# Computed Binding of Minibinder Variants to a THEM4 Thioesterase

## Target and site

The target is acyl-coenzyme A thioesterase THEM4, listed as bacterial; the sequence shown may be one domain of a larger protein. Enzymes of this class split acyl-coenzyme A into a free acid and coenzyme A.

Target sequence: MANTTWESFSVTQPQQTSADCFVCGVENESGLRARFFELENGEVAARFTVPEIHNGYPGRAHGGVSGALLDEVIGRAIILLDPEVWGVTVEFTVRFRKPIPTVTLLTARGRVTENGGRRFTGAGELYLPDGVVAATATGIYIKLPLDRIVDTSDADRHSLLEAGWRRRSLPDDPREFRFPTPTNR

The site combines three surfaces of the target. One is the exposed strand from Arg111 to Gly116. Another is the stretch from Glu40 to Glu43. The third runs from the helix residues Leu80 and Leu81 into a loop holding Asp82, Pro83 and Glu84. Acidic side chains are common here, the two leucines offer greasy surface, and Arg111 and Lys143 add positive charge.

The binder is a 69-residue minibinder with four strands followed by a helix.

Starting design: LEETFKIINSNGQPITLKIKLKDGKLTFTFVNEKGKKLIINRPLKDDSPEEIARITKLALRIMERFFAQ

Predicted complex (target, then binder):
């Protein structure tokens, strides 16, 4: 892991933000305020910093933060394939490898690994600044059409729209992400 | 408009590609020999050749990643 080759991927566009979500809510002062970006290779990247108030120990984020971030980045991978669809978590598995620090800029990536009619499966990794994988995850998600809510309450659709779900570009947004290349593929 | 192609990905795998243009959206359906399917549905800004080429290049890059496993 210490001797990794890095590969860069260009950002094609930012993904939608929300107002109050613990993970992606830009107005949530107690959340992660994570930002998500579509990449040219068909993955989604995340960029975030864990506030100290979400520690498990001083300087070290609670392990649940890794799970929440990975769930979001993997679920969002469907938007790259179909921007009119939302992913809702059904099943999610995290493997923790190393603790992550608070107050440190971190990155993650997610992708769709299987794409069914009503469901998709995804996978992702969360990285320390030096490229070490801190956690991995897989998940199973149900697709919700953005322009139609057939089996979900209208309140869920209205809540998402009230949350300001839209793509936003900021001047300091990254134009590329670097990730380590797996050595045993 | 709808067309179907047979293509070979960068790993030499045959892929069936269906491209559909309807209501200002391009839909790409890629299927490999084992039946694994990738669907990409992207709106177009306009119907210019440049915009169609841009979306198609994105779709092909995603396809390469998806079937590389």
């Amino acid at each position: 892991m210490a001797n990794t080759t890095w590969e860069s991927f260009s950002v094609t566009q930012p993904q939608q933000t929300s107002a109050d979500c613990f993970v992606c809510g830009v107005e949530n002062e107690s959340g992660l305020r994570a930002r998500f970006f579509e990449l040219e290779n068909g993955e989604v990247a995340a960029r975030f910093t864990v506030p100290e108030i979400h520690n498990g120990y001083p300087g070290r984020a609670h392990g649940g933060v890794s799970g929440a971030l990975l769930d979001e980045v993997i679920g969002r991978a469907i938007i790259l394939l179909d921007p009119e669809v939302w992913g809702v978590t059904v099943e999610f598995t995290v493997r923790f490898r190393k603790p992550i620090p608070t107050v440190t800029l971190l990155t993650a990536r997610g992708r769709v690994t299987e794409n069914g009619g009503r469901r998709f499966t995804g996978a992702g990794e969360l990285y320390l600044p030096d490229g070490v994988v801190a956690a991995t995850a897989t998940g199973i998600y149900i697709k919700l059409p953005l322009d139609r809510i057939v089996d979900t309450s209208d309140a869920d659709r209205h809540s998402l729209l009230e949350a300001g779900w839209r793509r936003r570009s900021l001047p300091d947004d990254p134009r590329e992400f670097r990730f380590p290349t797996p050595t045993n593929r | 408009l709808e067309e179907t192609f047979k293509i070979i990905n960068s790993n030499g795998q045959p892929i069936t590609l269906k491209i559909k243009l309807k209501d200002g959206k391009l839909t790409f359906t890629f299927v490999n020999e084992k039946g694994k399917k990738l669907i990409i549905n992207r709106p177009l800004k306009d119907d210019s050749p440049e915009e169609i080429a841009r979306i198609t290049k994105l779709a092909l890059r995603i396809m390469e990643r998806f079937f590389a496993q």

The starting design has no reliably predicted placement on the target, so its contacts cannot be described. All structures here are computer models, and every verdict on binding is inferred from them, not measured. Each step changes the working design, meaning the best design so far.

## Step 1: L58F + F66V

Both mutations lie on the binder's helix. The binder bearing L58F + F66V is predicted to stick to the target far better than the starting design, and it becomes the working design.

A defined placement now appears. Binder Phe58 lies against target Leu80, while binder Val66 makes only slight contact with target Val112 and Thr113. The larger aromatic side chain at 58 probably suits the greasy leucine surface, though the two mutations are not separated.

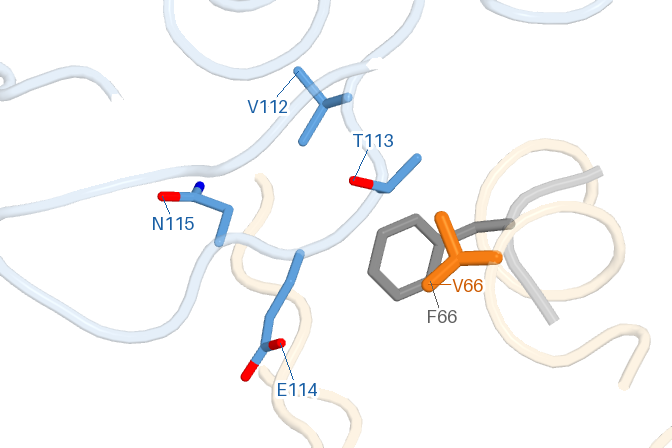
Close-up of F66V, with the old side chain in gray, the new one in orange, and target residues Val112, Thr113, Glu114 and Asn115 in blue. In every panel, a dashed line is a polar contact in that particular model; the discussion ignores those that don't recur across predictions.

## Step 2: L38Y + R42M

Both mutations fall on the binder's fourth strand. The L38Y + R42M variant should, by prediction, bind the target far less tightly than the working design, which stays unchanged.

In the working design, binder Leu38 lightly touches target Leu81 and Asn115. Binder Arg42 hydrogen-bonds through its side chain to the backbone of target Leu80 and rests on Pro83. The variant has no dependable placement, so its new contacts cannot be read. Methionine lacks the polar group needed to replace arginine's hydrogen bond, which may contribute to the loss.

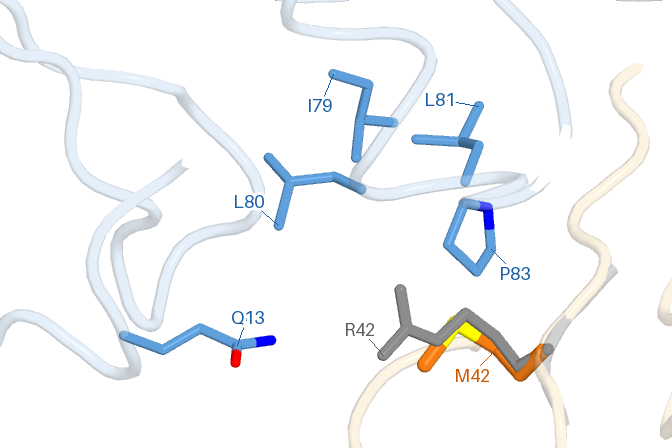
Close-up of R42M, with the variant laid onto the earlier design's pose and target residues Gln13, Ile79, Leu80, Leu81 and Pro83 drawn.

## Step 3: K36E + R42L

This pair also sits on the fourth strand. In modelled complexes with the target, the K36E + R42L variant binds far less favorably than the working design, which is kept.

Binder Lys36 starts with a side-chain hydrogen bond to the backbone of target Thr113 and lies along Glu114; Glu36 keeps no stable contact. Leu42 gives up arginine's bond to the Leu80 backbone and its contact with Pro83, settling on target Leu81 instead. Binder Phe58 gains contact with target Gly42, but the backbone pairing between binder Lys37 and target Asn115 disappears. Placing a negative charge near Glu114 is a likely handicap, although R42L may matter as much.

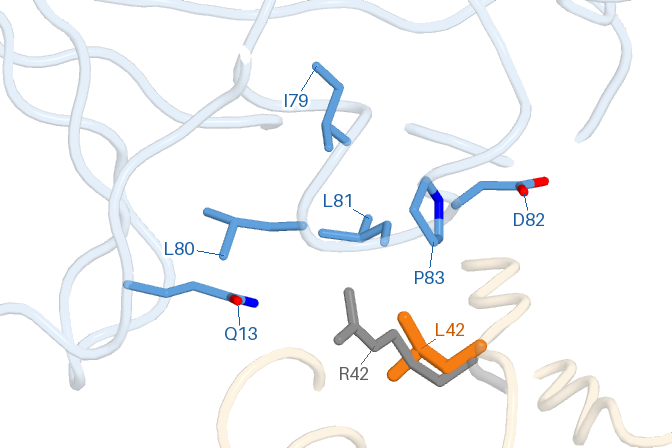
Close-up of R42L, with target residues Gln13, Ile79, Leu80, Leu81, Asp82 and Pro83 drawn.

## Step 4: I40L + R42H

The fourth strand changes again, at two positions. The binder bearing I40L + R42H is predicted to stick to the target far worse than the working design, which is retained.

Binder Ile40 normally covers target Leu81, next to Arg42 with its bond to the Leu80 backbone and its contact with Pro83. The variant's placement is too uncertain to show what replaces them. Since leucine is as greasy as isoleucine, the loss of arginine is the likelier problem, but the pair leaves this open.

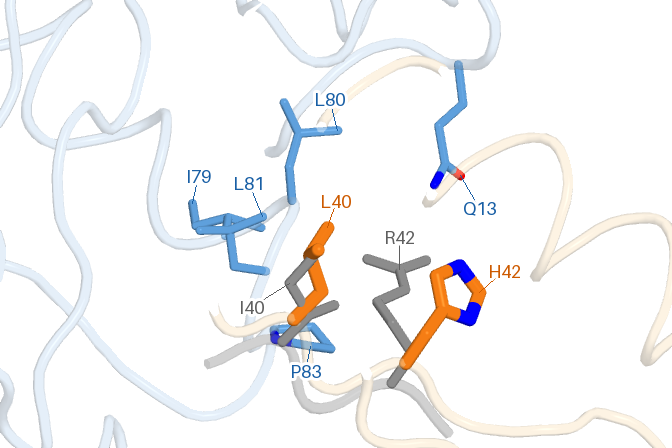
Close-up of R42H and I40L, with target residues Gln13, Ile79, Leu80, Leu81 and Pro83 drawn.

## Step 5: I40R + F58Q

One mutation is on the fourth strand and the other on the helix. The I40R + F58Q variant should, by prediction, bind the target far less tightly than the working design, which does not change.

Before the change, binder Ile40 covers target Leu81 and binder Phe58 covers Leu80. No trustworthy placement remains afterwards. Both mutations put polar or charged groups where greasy side chains met leucines, a plausible reason for the drop, with the shares of each unknown.

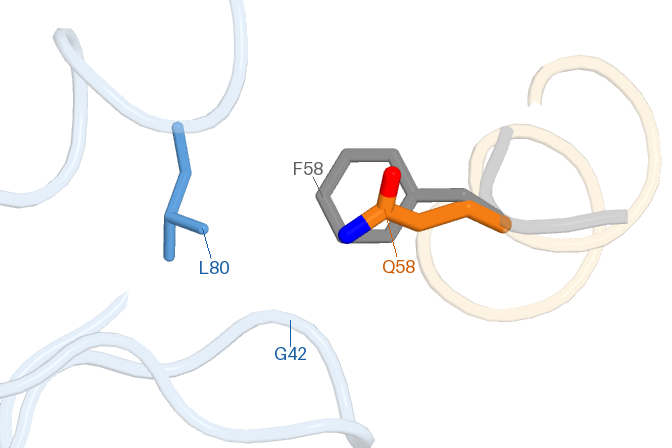
Close-up of F58Q, with the variant laid onto the earlier design's pose and target residues Gly42 and Leu80 drawn.

## Step 6: K25R + I39E

These mutations sit on the third and fourth strands. In modelled complexes with the target, the K25R + I39E variant binds more favorably than the working design and replaces it.

Binder Lys25 forms a salt bridge with target Glu84; Arg25 reaches both Asp82 and Glu84. At position 39, the backbone hydrogen bonds to target Asn115 survive the change. Ile39 lies against Asn115 and Gly116, whereas Glu39 is seen against Gly116 only. Elsewhere, binder Arg61 loses a hydrogen bond to the Glu40 backbone and Ile62 loses contact with Leu81. The added charge pairing at 25 may help, but I39E is not tested apart from it.

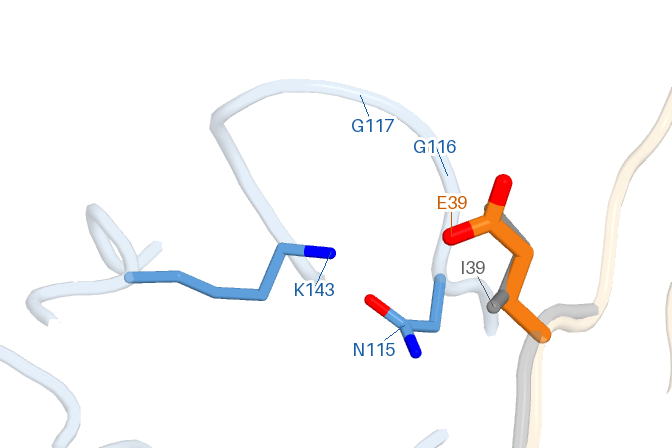
Close-up of I39E, with target residues Asn115, Gly116, Gly117 and Lys143 drawn.

## Step 7: K6Q + T29D

These positions are on the first and third strands. The binder bearing K6Q + T29D is predicted to stick to the target better than the working design, and both mutations are carried forward.

Neither position has a stable target contact before or after. The only listed difference at the interface is that binder Glu39 no longer lies against target Gly116. The contacts therefore do not explain the gain.

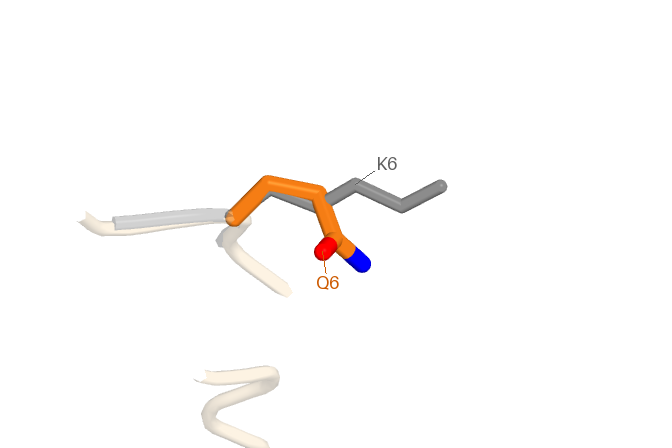
Close-up of K6Q, where no target residue is close enough to be drawn.

## Step 8: I40M + F58E

Positions 40 and 58 change together again. The I40M + F58E variant should, by prediction, bind the target far less tightly than the working design, which stands.

Binder Ile40 covers target Leu81, and binder Phe58 lies against Gly42 and Leu80. The variant cannot be placed with confidence. Methionine remains greasy, so the negative charge introduced at 58 is the more probable cause, though this is not isolated.

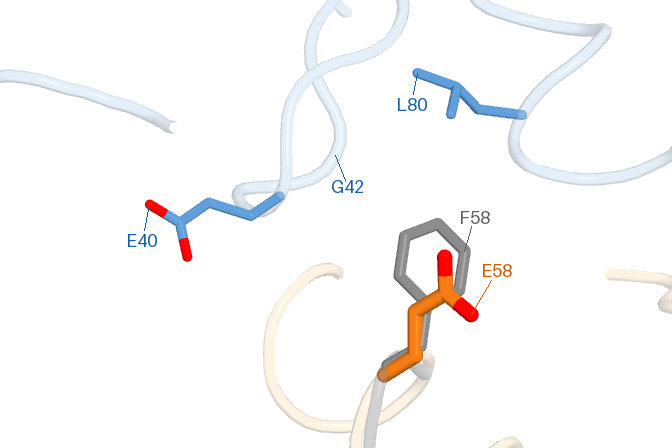
Close-up of F58E, with the variant laid onto the earlier design's pose and target residues Glu40, Gly42 and Leu80 drawn.

## Step 9: L38A + E39R + F58M

Two mutations are on the fourth strand and one is on the helix. In modelled complexes with the target, the L38A + E39R + F58M variant binds far less favorably than the working design, which is kept.

Ala38 retains a faint touch on target Asn115 but loses Leu81. Glu39 had backbone hydrogen bonds to Asn115 and a salt bridge with target Lys143; Arg39 only grazes Leu81 and Asn115. Met58 makes light contacts where Phe58 was firmly seated on Gly42 and Leu80. Binder Lys36 and Lys37 also lose their contacts with the target strand. Binder Arg42 gains a salt bridge with target Glu38 but comes near Arg167, which has the same charge. Reversing the charge opposite Lys143 probably hurts, alongside two other changes.

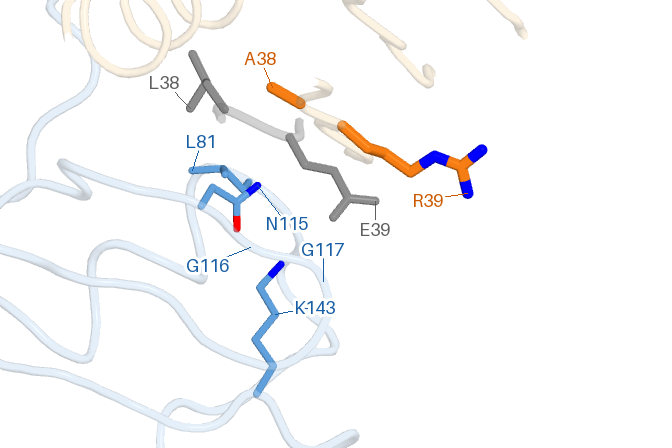
Close-up of E39R and L38A, with target residues Leu81, Asn115, Gly116, Gly117 and Lys143 drawn.

## Step 10: R25Y + R65F

An arginine on the third strand and another on the helix both become aromatic. The binder bearing R25Y + R65F is predicted to stick to the target far worse than the working design, which remains in place.

Arg25 has salt bridges with target Asp82 and Glu84; Tyr25 keeps only a hydrogen bond and packing at Glu84. Arg65 hydrogen-bonds through its side chain to the backbones of Gly42 and Val112, despite lying near the like-charged Arg111. Phe65 lies against Glu43 and Arg111 without those bonds. Losing two positive charges beside an acidic surface is a reasonable explanation, but the contributions cannot be divided.

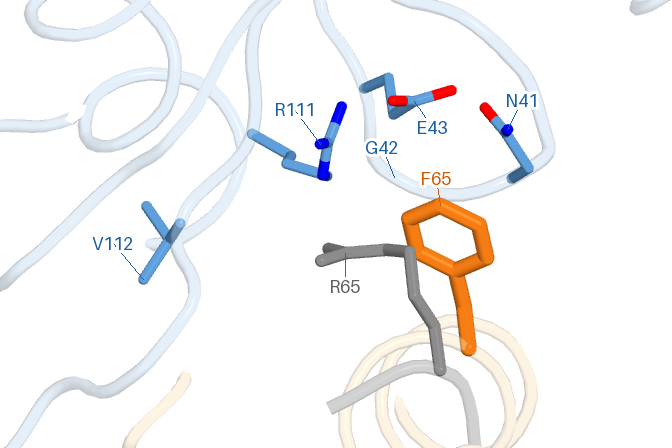
Close-up of R65F, with target residues Asn41, Gly42, Glu43, Arg111 and Val112 drawn.

## Step 11: R61E + I62V

These are neighbors on the helix. The R61E + I62V variant should, by prediction, bind the target less tightly than the working design, which is unchanged.

Binder Arg61 has a salt bridge with target Glu40 and lies over Glu40 and Asn41, while Glu61 merely brushes them. Val62 moves its contact from target Gly42 to Leu81, and binder Phe58 also gains Leu81. Setting glutamate against glutamate at position 61 is the likely cost.

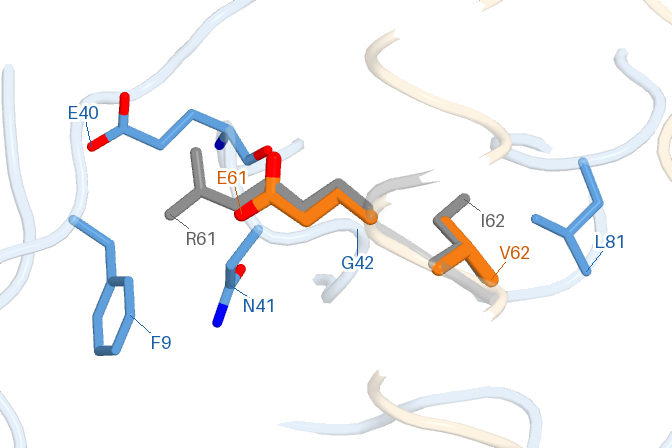
Close-up of R61E and I62V, with target residues Phe9, Glu40, Asn41, Gly42 and Leu81 drawn.

## Step 12: I8T + L26M + I62V

I62V returns with mutations on the first and third strands. In modelled complexes with the target, the I8T + L26M + I62V variant binds about as favorably as the working design, which is not replaced.

Positions 8 and 26 have no stable target contact in either version. Val62 again exchanges Gly42 for Leu81, Phe58 gains Leu81, and binder Arg65 gains contact with Glu43. These modest shifts bring no clear predicted benefit.

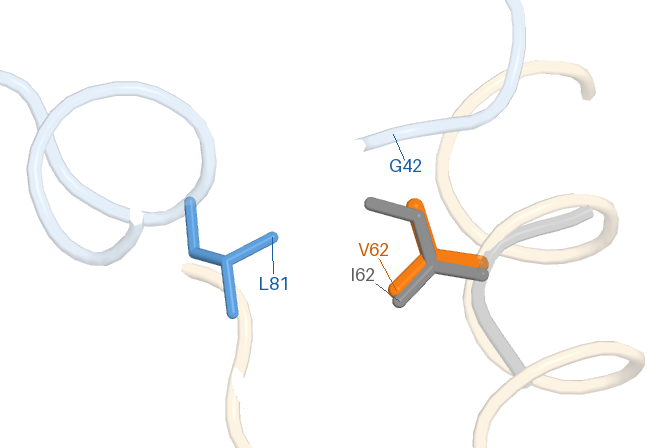
Close-up of I62V, with target residues Gly42 and Leu81 drawn.

## Step 13: L21I + D47N

One mutation is on the second strand and the other in a loop. The binder bearing L21I + D47N is predicted to stick to the target about as well as the working design, which stays.

Neither residue has a stable target contact before or after, which fits the lack of change.

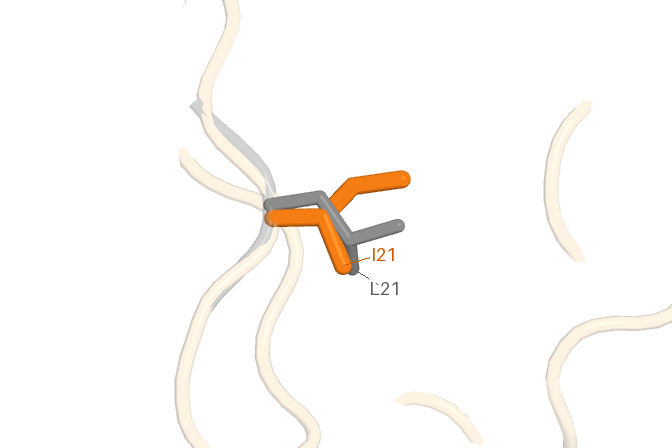
Close-up of L21I, where no target residue is close enough to be drawn.

## Step 14: R42W + R61L

Two interface arginines, on the fourth strand and the helix, are replaced. The R42W + R61L variant should, by prediction, bind the target far less tightly than the working design, which is kept.

The binder is now modelled in a different pose. Arg42's bond to the Leu80 backbone and Arg61's salt bridge with Glu40 are gone; Trp42 lies against target Phe96 and Leu61 against target Arg60. Without the two positive charges, the original placement may be less favored.

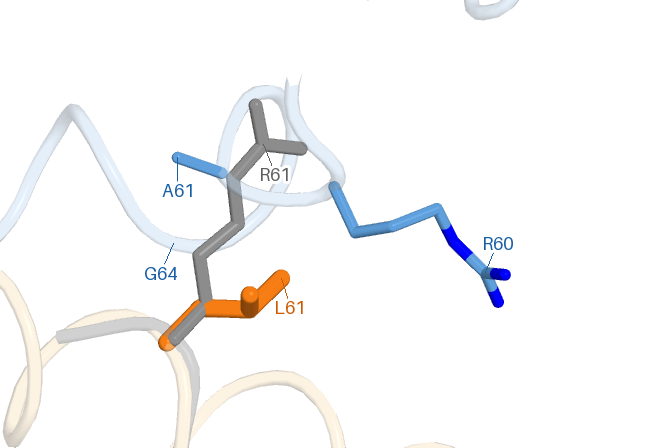
Close-up of R61L, with the old binder laid onto the new pose and target residues Arg60, Ala61 and Gly64 drawn.

## Step 15: N9A + N11S + I62V

I62V is combined with mutations on the first strand and the loop after it. In modelled complexes with the target, the N9A + N11S + I62V variant binds more favorably than the working design, and all three mutations are carried forward.

Positions 9 and 11 have no stable target contact before or after. Val62 and Phe58 both reach target Leu81, and Glu39 gains contact with Gly116 and a side-chain hydrogen bond to the Gly117 backbone. These gains accompany the improvement, but no single mutation can be credited.

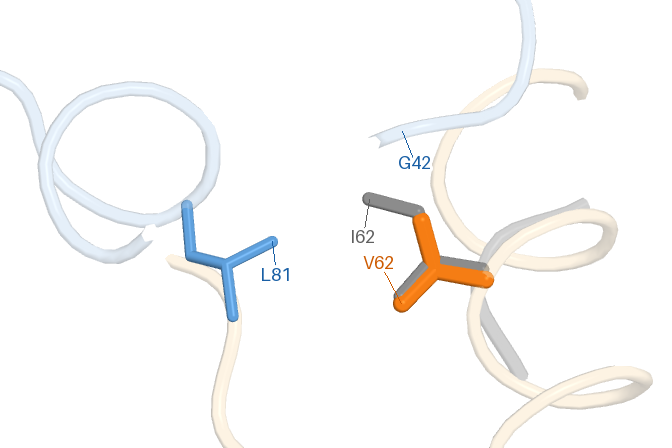
Close-up of I62V, with target residues Gly42 and Leu81 drawn.

## Step 16: L38N + N41W

Both mutations are on the fourth strand. The binder bearing L38N + N41W is predicted to stick to the target far worse than the working design, which is unchanged.

Asn38 makes only light contacts, as Leu38 did. Trp41 keeps the backbone pairing with target Leu81 and adds contacts with Asp82, Pro83 and Glu84. Meanwhile, binder Arg25 loses its salt bridge with Asp82, Lys37 loses Gly116, and Glu39 loses its bond to the Gly117 backbone. The bulky tryptophan may disturb its neighbors, though the contacts do not fully account for so large a drop.

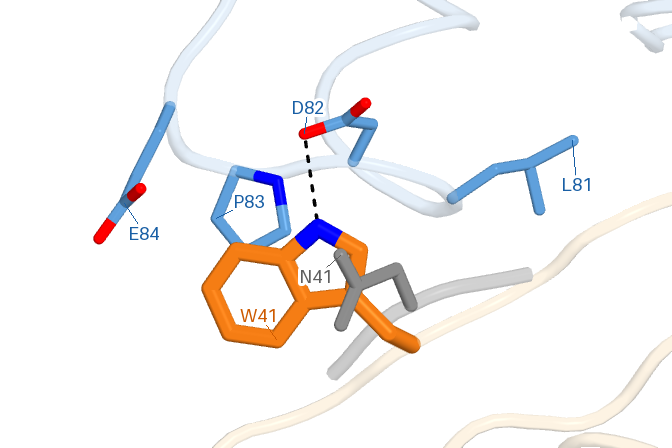
Close-up of N41W, with target residues Leu81, Asp82, Pro83 and Glu84 drawn.

## The best design

The best design overall is the one from step 15. It carries K6Q, N9A, N11S, K25R, T29D, I39E, L58F, I62V and F66V, and is predicted to bind far better than the starting design, with a confidently modelled interface.

Best design: LEETFQIIASSGQPITLKIKLKDGRLTFDFVNEKGKKLEINRPLKDDSPEEIARITKFALRVMERVFAQ

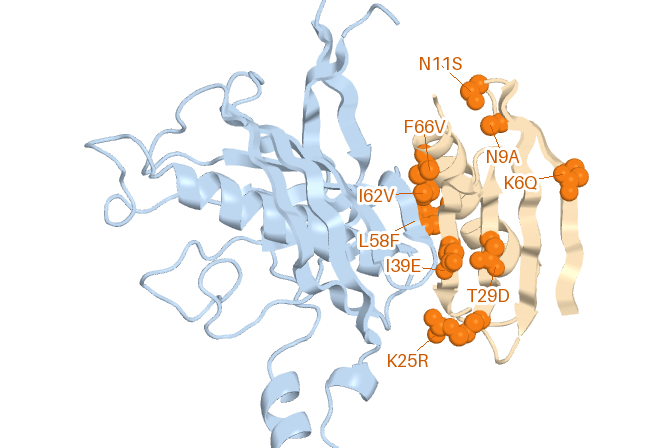
The whole final complex, with the target in pale blue, the binder in pale orange, and side chains that differ from the start as orange spheres.

## What this target wants from a binder

The predictions favor a fourth strand that pairs with the target through its backbone, with Lys37 and Glu39 meeting Asn115 and Asn41 meeting Leu81. Position 39 suits a negative side chain near Lys143, and the variant with arginine there fares far worse, though alongside other changes.

Greasy side chains are favored over the target's leucines: Phe58 on Leu80 and Leu81, with Ile40 and Val62 on Leu81. Glutamine, glutamate and methionine at 58 all appear in much weaker variants, always with other mutations. Valine at 62 seems acceptable, since it appears in variants predicted to be worse, equal and better. That pattern also points to R61E as the main fault in step 11.

Positive side chains are favored at 25, facing Asp82 and Glu84, and at 61, facing Glu40. Arginine is also favored at 42 and 65, where it bonds to the target's backbone. Methionine, leucine, histidine and tryptophan at 42 all accompany large predicted losses, but never alone.

The predictions advise against negative charge beside the target's acidic residues, polar groups over its leucines, and a bulky residue at 41. Positions away from the interface tolerate change, and some such changes accompany gains that the contacts cannot explain.